# Shaping a minibinder against nucleoid-associated protein HNQ40_000283

The target, from Phycisphaeraceae, possibly one domain of the protein: MFDQMKNLKQLAGLMGNAGEIKAKFEAMQAELENKTAEADAGAGAVRVTVNGHLRVVGVHIDPAMTTALVGSGTEADKGMVEELIASATNAAMAKAQLMIKDEMASVTGGLNLPGMDQLMGG

The starting 70-residue minibinder: SEEEEEEEAREEARRLRERLKEALSNGDLDTEEIEEIFKEMILLAIRNPAVSDEFSEFLDDFEEAFEELQ

Here is the predicted structure of the unmutated complex.
Amino acid sequence: MFDQMKNLKQLAGLMGNAGEIKAKFEAMQAELENKTAEADAGAGAVRVTVNGHLRVVGVHIDPAMTTALVGSGTEADKGMVEELIASATNAAMAKAQLMIKDEMASVTGGLNLPGMDQLMGG
Amino acid sequence: SEEEEEEEAREEARRLRERLKEALSNGDLDTEEIEEIFKEMILLAIRNPAVSDEFSEFLDDFEEAFEELQ
Repeated sequence: MFDQMKNLKQLAGLMGNAGEIKAKFEAMQAELENKTAEADAGAGAVRVTVNGHLRVVGVHIDPAMTTALVGSGTEADKGMVEELIASATNAAMAKAQLMIKDEMASVTGGLNLPGMDQLMGG
Repeated sequence: SEEEEEEEAREEARRLRERLKEALSNGDLDTEEIEEIFKEMILLAIRNPAVSDEFSEFLDDFEEAFEELQ
């Protein structure tokens, strides 16, 4: 029937878009382990690097800071470094989440689905 | 926990795959339902990298079923 023909045409469009999105999604997933985001705290005293799978892949602490802790560091000094590590880690995670969202936005660009923006939550 | 969230996402992906199979097996094609299933699966995959395999299988299921409709 004419309605069935229209439905099949609409589904064929979805299939063409789905194949392209599958290829883009697979490529994105393969690259995410190698994509990174960085943040620092304490004016560069601590820098944390996170990858696209939200794994911490690096922590750098300024050597001057570690030397000072060994020499005359107190429990309060140690606590400050620990807070800088937490702060840099949280900031790096937030940047990685935005990076992942940006990469994923292109995966949905091939589908013309009404209301998708509303489902993505903004 | 992260493992619990990942397994919940995989279970949801499997439910969406079954909904798709049912929707494409009916004699009456409800394209609004099929589009909604696609939207839900895409959003799930975007938010949960752990369902990458299920997303790929979802797309394969659709392609296979669509070829049988032609």

The site on the target includes helical residues from Gln4 to Met28 and from Gln97 to Met120, the latter stretch interrupted by a loop around Leu113. All structures and binding outcomes here are computer predictions, not measurements. Each variant is compared with the working design, the best one so far.

## Ile42 to His

Is the Ile42 to His variant predicted to bind worse? Yes, worse. A polar ring replaces a hydrophobic side chain in the binder's second helix. Neither design can be placed reliably on the target, so contacts cannot explain the result. The starting design stays.

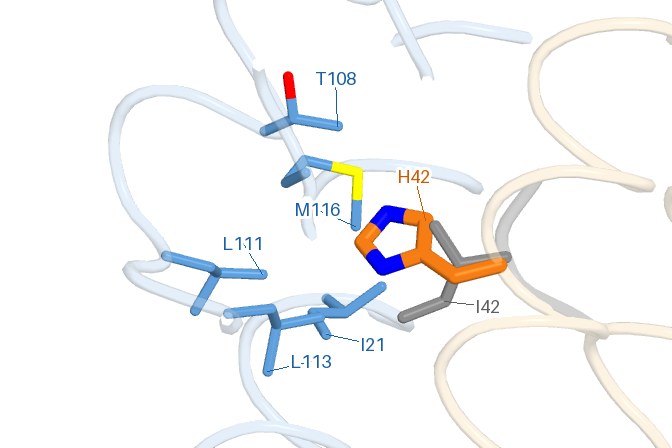
Ile42 to His, with the old side chain gray, the new one orange, and target residues including Ile21, Thr108 and Met116 blue. Throughout, dashed lines are the polar contacts of just the one model drawn; the text follows the consensus of the predictions, so the two can differ.

## Ser52 to Leu and Ser56 to Gly

Do these changes impair predicted binding? No, they improve it, and both are kept. The binder now has a defined position, with Leu52 in its third helix resting against target Phe25 and Gly56 grazing the same ring. Leucine plausibly gives that ring a better nonpolar partner, but neither change is tested alone.

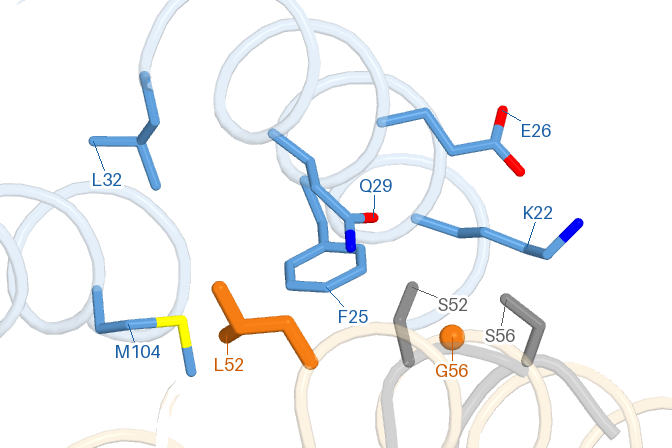
Ser52 to Leu and Ser56 to Gly, with target Lys22, Phe25 and Met104.

## Ile34 to Leu

Does Ile34 to Leu strengthen the binder's modelled hold? Yes, and it joins the working design. In the second helix, Ile34 packs against target Leu11, whereas leucine only brushes Leu11 and Leu14. Elsewhere, binder Phe38 trades target Leu111 for Ala18 and Ile21, and binder Ile46 reaches target Ala105, while binder Leu29 and Leu43 lose packing. The benefit may come from how the helix settles.

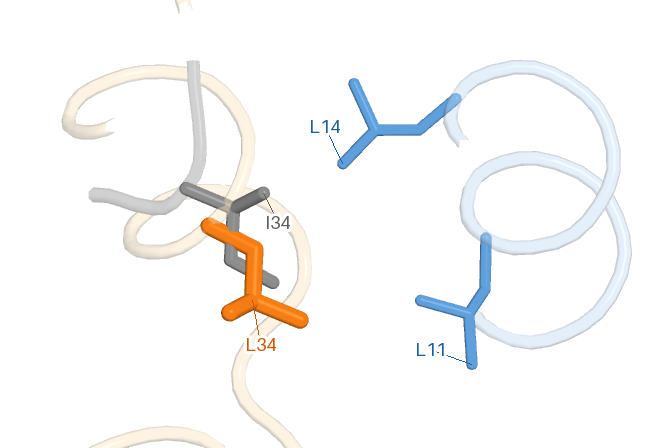
Ile34 to Leu, with target Leu11 and Leu14.

## Lys39 to Ala, Arg47 to Lys and Phe66 to Tyr

Is this variant expected to hold on as well as before? No, far less well, and it is dropped. In the working design, Lys39 lies along target Leu113 and Met116 and hydrogen-bonds to the Pro114 backbone. Binder Arg47 skims the surface, and Phe66 meets target Leu11 and Met15. The variant has no reliable placement, perhaps because alanine lacks lysine's reach and amino group.

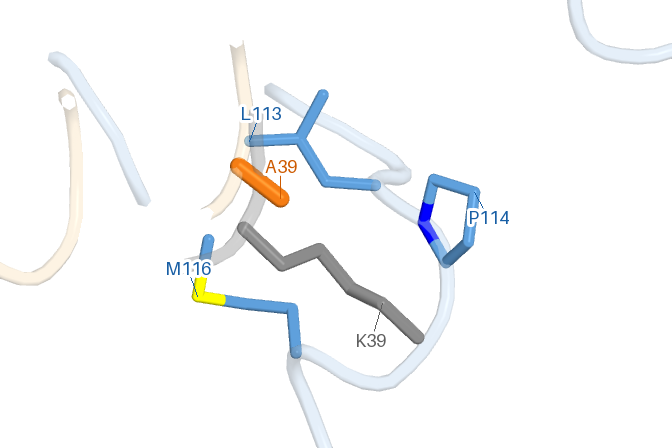
Lys39 to Ala, with target Leu113, Pro114 and Met116.

## Glu35 to Asp, Gly56 to Asp and Leu59 to Glu

Do these changes push predicted affinity up or down? Far down, so none is kept. Beforehand, binder Glu35 touches target Leu113, while Leu59 covers target Ile21, Lys22 and Phe25, with binder Gly56 beside that ring. Carboxylates at 56 and 59 would be costly to bury there, which may explain why no clear binding arrangement remains.

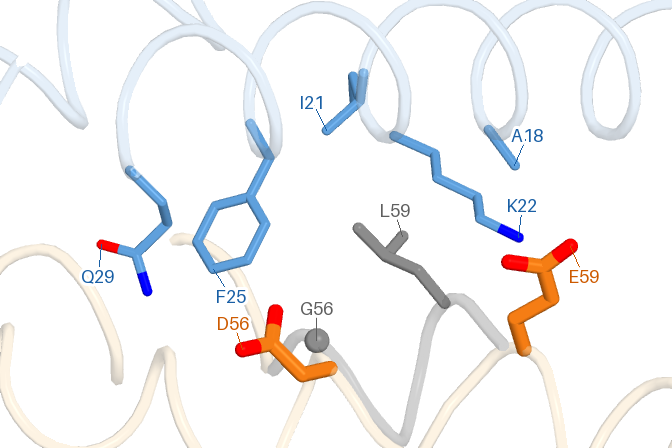
Leu59 to Glu and Gly56 to Asp, overlaid on the earlier pose, with target Ile21, Lys22 and Phe25.

## Lys39 to Pro, Phe55 to Leu and Leu59 to Ile

Is this variant predicted to bind worse? Yes, far worse, and it is discarded. Its position on the target becomes uncertain. Proline tends to disrupt helices and cannot supply Lys39's hydrogen bond to target Pro114. The other changes reshape side chains that both cover target Ile21 and Phe25, so any of the three could contribute.

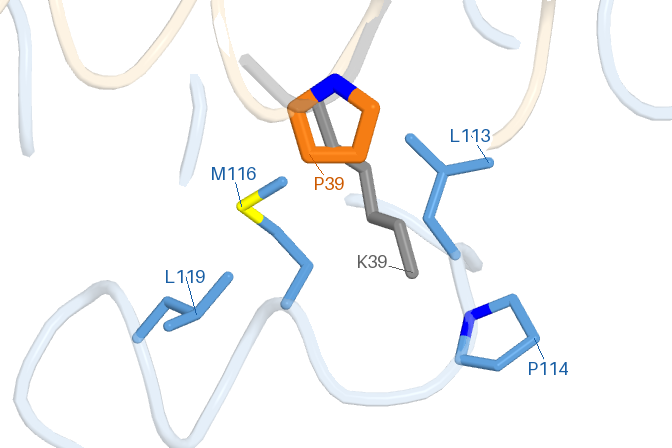
Lys39 to Pro, overlaid on the earlier pose, with target Leu113, Pro114 and Met116.

## Phe62 to His

Does Phe62 to His impair computed binding? Yes, severely, so phenylalanine stays. From the third helix, it presses on target Leu14 and Ala18, and with histidine the binder finds no convincing fit. Both side chains are aromatic, which suggests that this patch needs the larger, less polar ring.

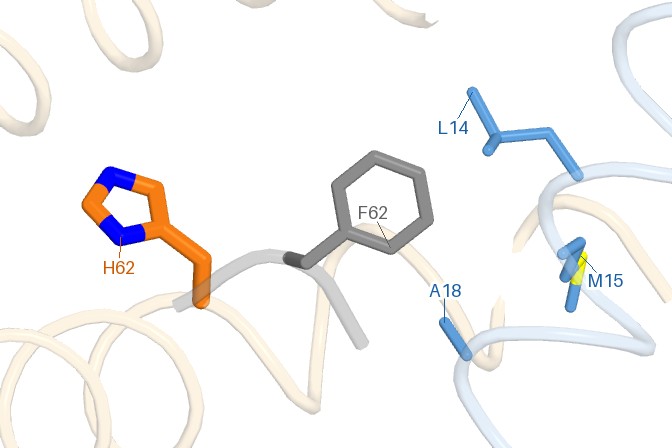
Phe62 to His, overlaid on the earlier pose, with target Leu14, Met15 and Ala18.

## Phe38 to Lys and Phe66 to Leu

Do these changes strengthen the predicted hold? No, it gets much weaker, and both are dropped. Binder Phe38 spans target Leu14, Ala18, Ile21 and Leu113, while binder Phe66 covers target Leu11 and Met15. The variant has no dependable pose. A charge amid nonpolar residues is a likely cause, though losing the ring at 66 may also matter.

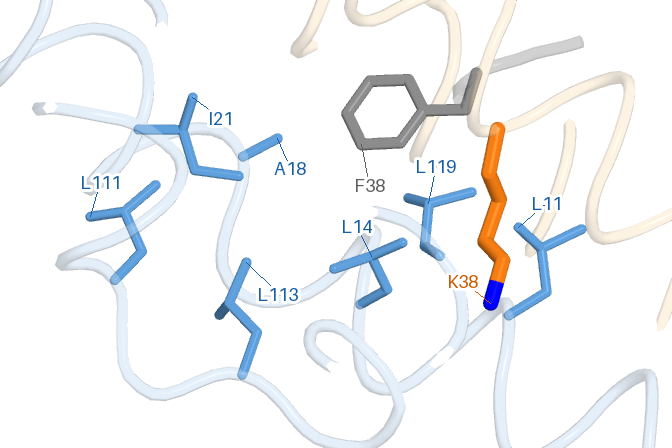
Phe38 to Lys, with target Leu14, Ala18, Ile21 and Leu113.

## Leu29 to Val and Phe66 to Tyr

Is this variant expected to hold on as well as before? Yes, about as well, and the working design stands. In a binder loop, Val29 still grazes target Asn7 but no longer reaches Leu11. Tyr66 preserves the packing against target Leu11 and Met15. Its hydroxyl seems tolerated, which points to Lys39 to Ala or Arg47 to Lys as the trouble in the earlier Tyr66 variant.

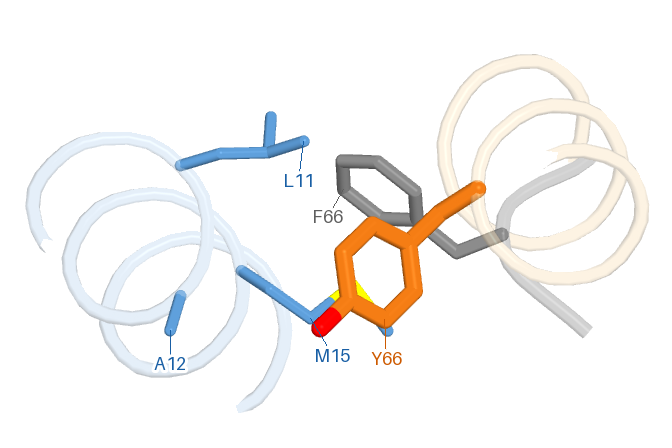
Phe66 to Tyr, with target Leu11, Ala12 and Met15.

## Asp28 to Glu, Ile46 to Val and Phe66 to Tyr

Which way do these changes move predicted affinity? Up, and all three are carried forward. Binder loop position 28 makes no lasting contact either way. Val46 keeps target Met104, Thr108 and Met120 but loses Ala105, and Tyr66 here meets only target Met15. Binder Lys39 gains packing with target Leu119, yet the contacts do not clearly explain the improvement.

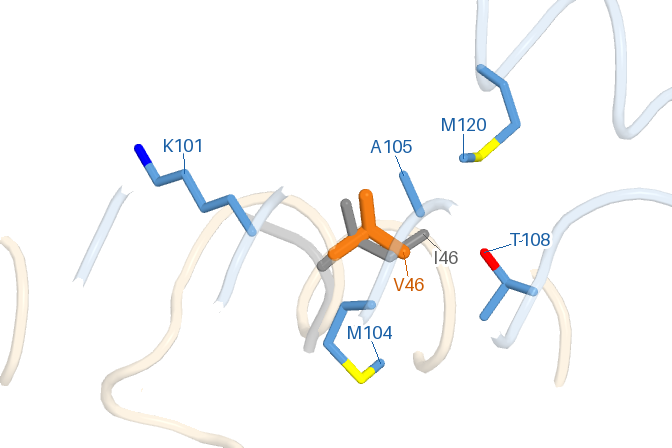
Ile46 to Val, with target Met104, Ala105, Thr108 and Met120.

## Phe38 to Tyr, Arg47 to Tyr, Leu52 to Phe and Gly56 to Tyr

Is this variant expected to bind worse? Yes, much worse, and it is set aside. It cannot be positioned with confidence. Tyr38 would bring a hydroxyl toward target Leu14 and Ile21, Tyr47 replaces an arginine bonded to the target's Leu119 backbone, and rings at 52 and 56 could crowd target Phe25. These possible causes cannot be separated.

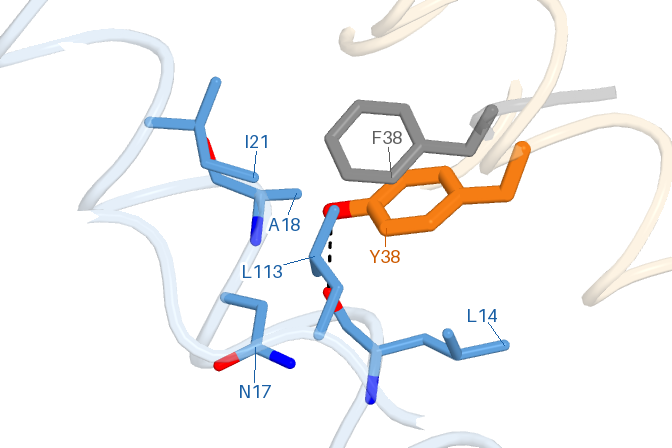
Phe38 to Tyr, with target Leu14, Asn17, Ile21 and Leu113.

## Thr31 to Ala and Pro49 to Val

Does this pair impair modelled binding? No, it improves binding, and both changes stay. Where Thr31 touches target Gln10, Ala31 nestles against target Asn7, Gln10 and Leu11, and its backbone hydrogen-bonds to Asn7. Val49 retains proline's contacts with target Gln97, Ile100 and Lys101. Alanine may let the second helix approach more closely, although valine could also contribute.

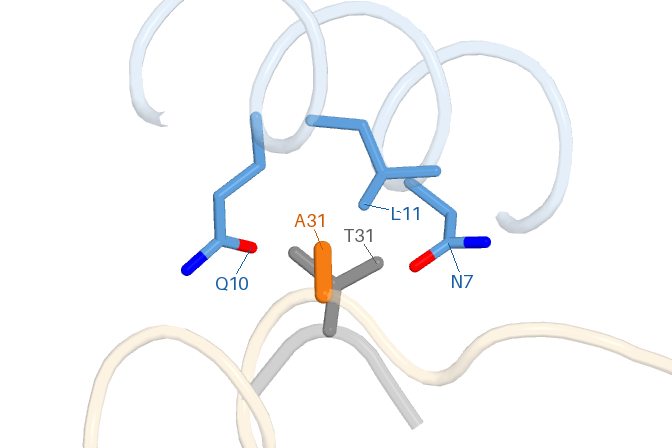
Thr31 to Ala, with target Asn7, Gln10 and Leu11.

## Phe55 to Met and Gln70 to Glu

Do these changes strengthen the computed hold? No, it weakens, and neither is kept. Binder Phe55 bridges target Ile21, Phe25 and Met104, whereas methionine reaches only Phe25. The binder's terminal residue has no stable contact in either form, so losing the broad ring is the likelier cause.

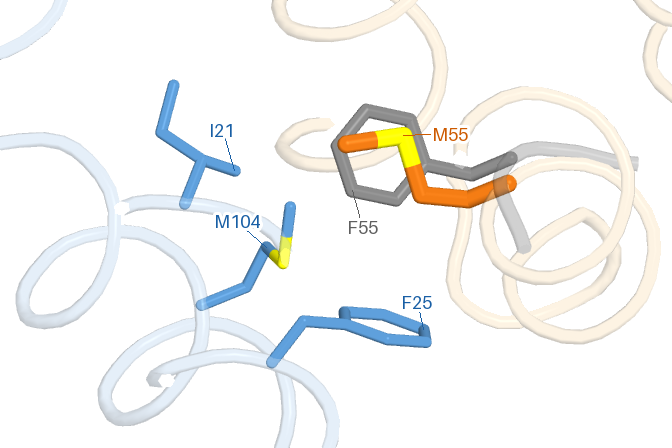
Phe55 to Met, with target Ile21, Phe25 and Met104.

## Arg10 to Ile, Leu24 to Phe, Leu29 to Val and Leu43 to Ala

Is this variant predicted to hold on as well as before? Yes, even better, and it becomes the working design. Positions 10 and 24, in the binder's first helix, make no persistent target contact. Val29 loses target Leu11 but keeps a backbone hydrogen bond to Asn7. Ala43 sits against target Leu119, which leucine only brushed, and binder Phe38 gains target Asn17. A closer fit is plausible, but no single change earns the credit.

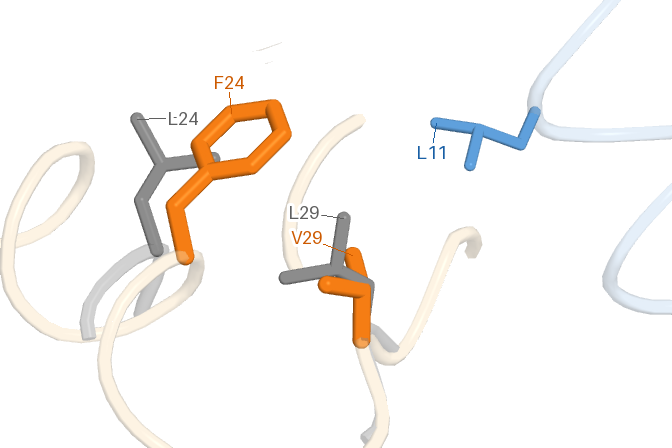
Leu29 to Val and Leu24 to Phe, with target Leu11.

## Glu40 to Asp and Leu52 to Glu

Does this pair send predicted affinity up or down? Sharply down, so it is dropped. Binder Leu52 packs against target Phe25 and Met104, while glutamate leaves both and merely grazes Gln29. Asp40 gives up a faint contact with target Leu119. Losing nonpolar cover at 52 probably matters more.

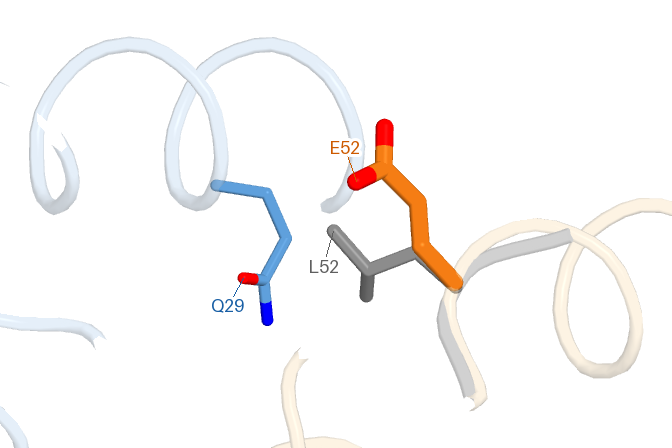
Leu52 to Glu, with target Gln29 and the old binder overlaid on the new pose.

## Ala31 to Met and Phe55 to Tyr

Is this variant predicted to bind worse? Yes, far worse, and the working design is unchanged. Met31 loses the backbone bond to target Asn7 and the contact with Gln10. Tyr55 hydrogen-bonds to the target's Ala18 backbone and meets Lys22 and Phe25, but abandons Ile21 and Met104. The whole binder shifts, perhaps to accommodate the added bulk or the hydroxyl.

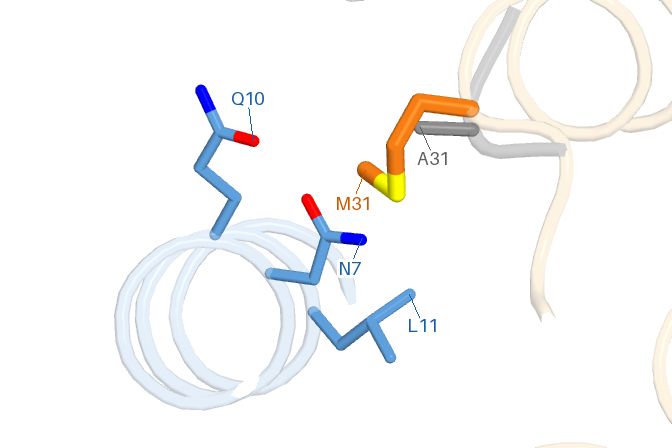
Ala31 to Met, with target Asn7, Gln10 and Leu11 and the old binder overlaid on the new pose.

## Val29 to Phe and Phe55 to Ile

Do these changes impair predicted binding? Yes, greatly, and neither is kept. Phe29 adds packing against target Asn7, Leu8 and Leu11, but Ile55 loses target Ile21 and Met104, and binder Leu59 slips off target Phe25. The losses at 55 echo those with methionine, again suggesting that the phenyl ring matters.

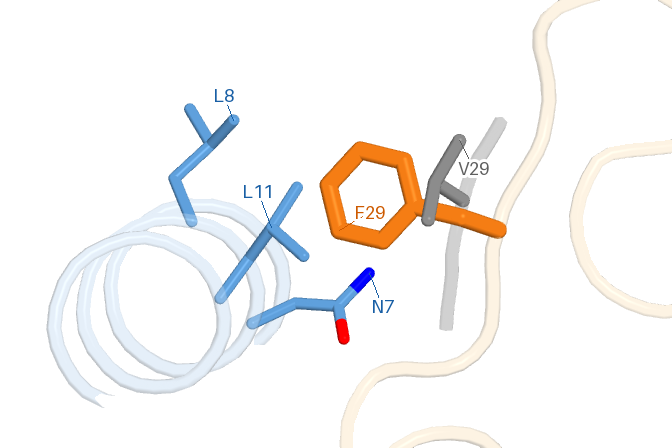
Val29 to Phe, with target Asn7, Leu8 and Leu11.

## What the target wants from a binder

The best design is the variant that adds Ile10, Phe24, Val29 and Ala43 to the earlier Glu28, Ala31, Leu34, Val46, Val49, Leu52, Gly56 and Tyr66. It is predicted to bind far better than the start, with a confidently modelled interface.

Its sequence: SEEEEEEEAIEEARRLRERLKEAFSNGEVDAEELEEIFKEMIALAVRNVAVLDEFGEFLDDFEEAYEELQ

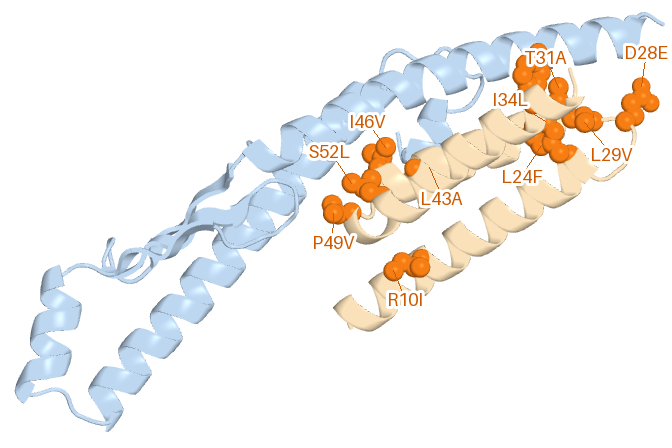
The whole complex, with the target pale blue, the binder pale orange and side chains that differ from the start as orange spheres.

The predictions favor a nonpolar face on the binder's second and third helices. Phe38 and Phe62 cover the region around target Leu14, while binder Leu52, Phe55 and Leu59 surround target Phe25. Binder Ile42 meets target Ile21, Thr108 and Met116, and Val46 and Val49 extend the face toward target Met104 and Ile100. Either phenylalanine or tyrosine suits binder position 66.

Around that face, they favor small residues at binder positions 31, 43 and 56, and long basic ones at 39 and 47 that hydrogen-bond to the target's backbone. Binder Asp60 and Glu63 form salt bridges with target Lys22, though neither is varied.

Most of this evidence comes from combined changes. Within that limit, the predictions argue against histidine at binder positions 42 and 62, charges at 38, 52, 56 and 59, added bulk at 31 and 56, and replacing Phe55 with leucine, methionine, tyrosine or isoleucine.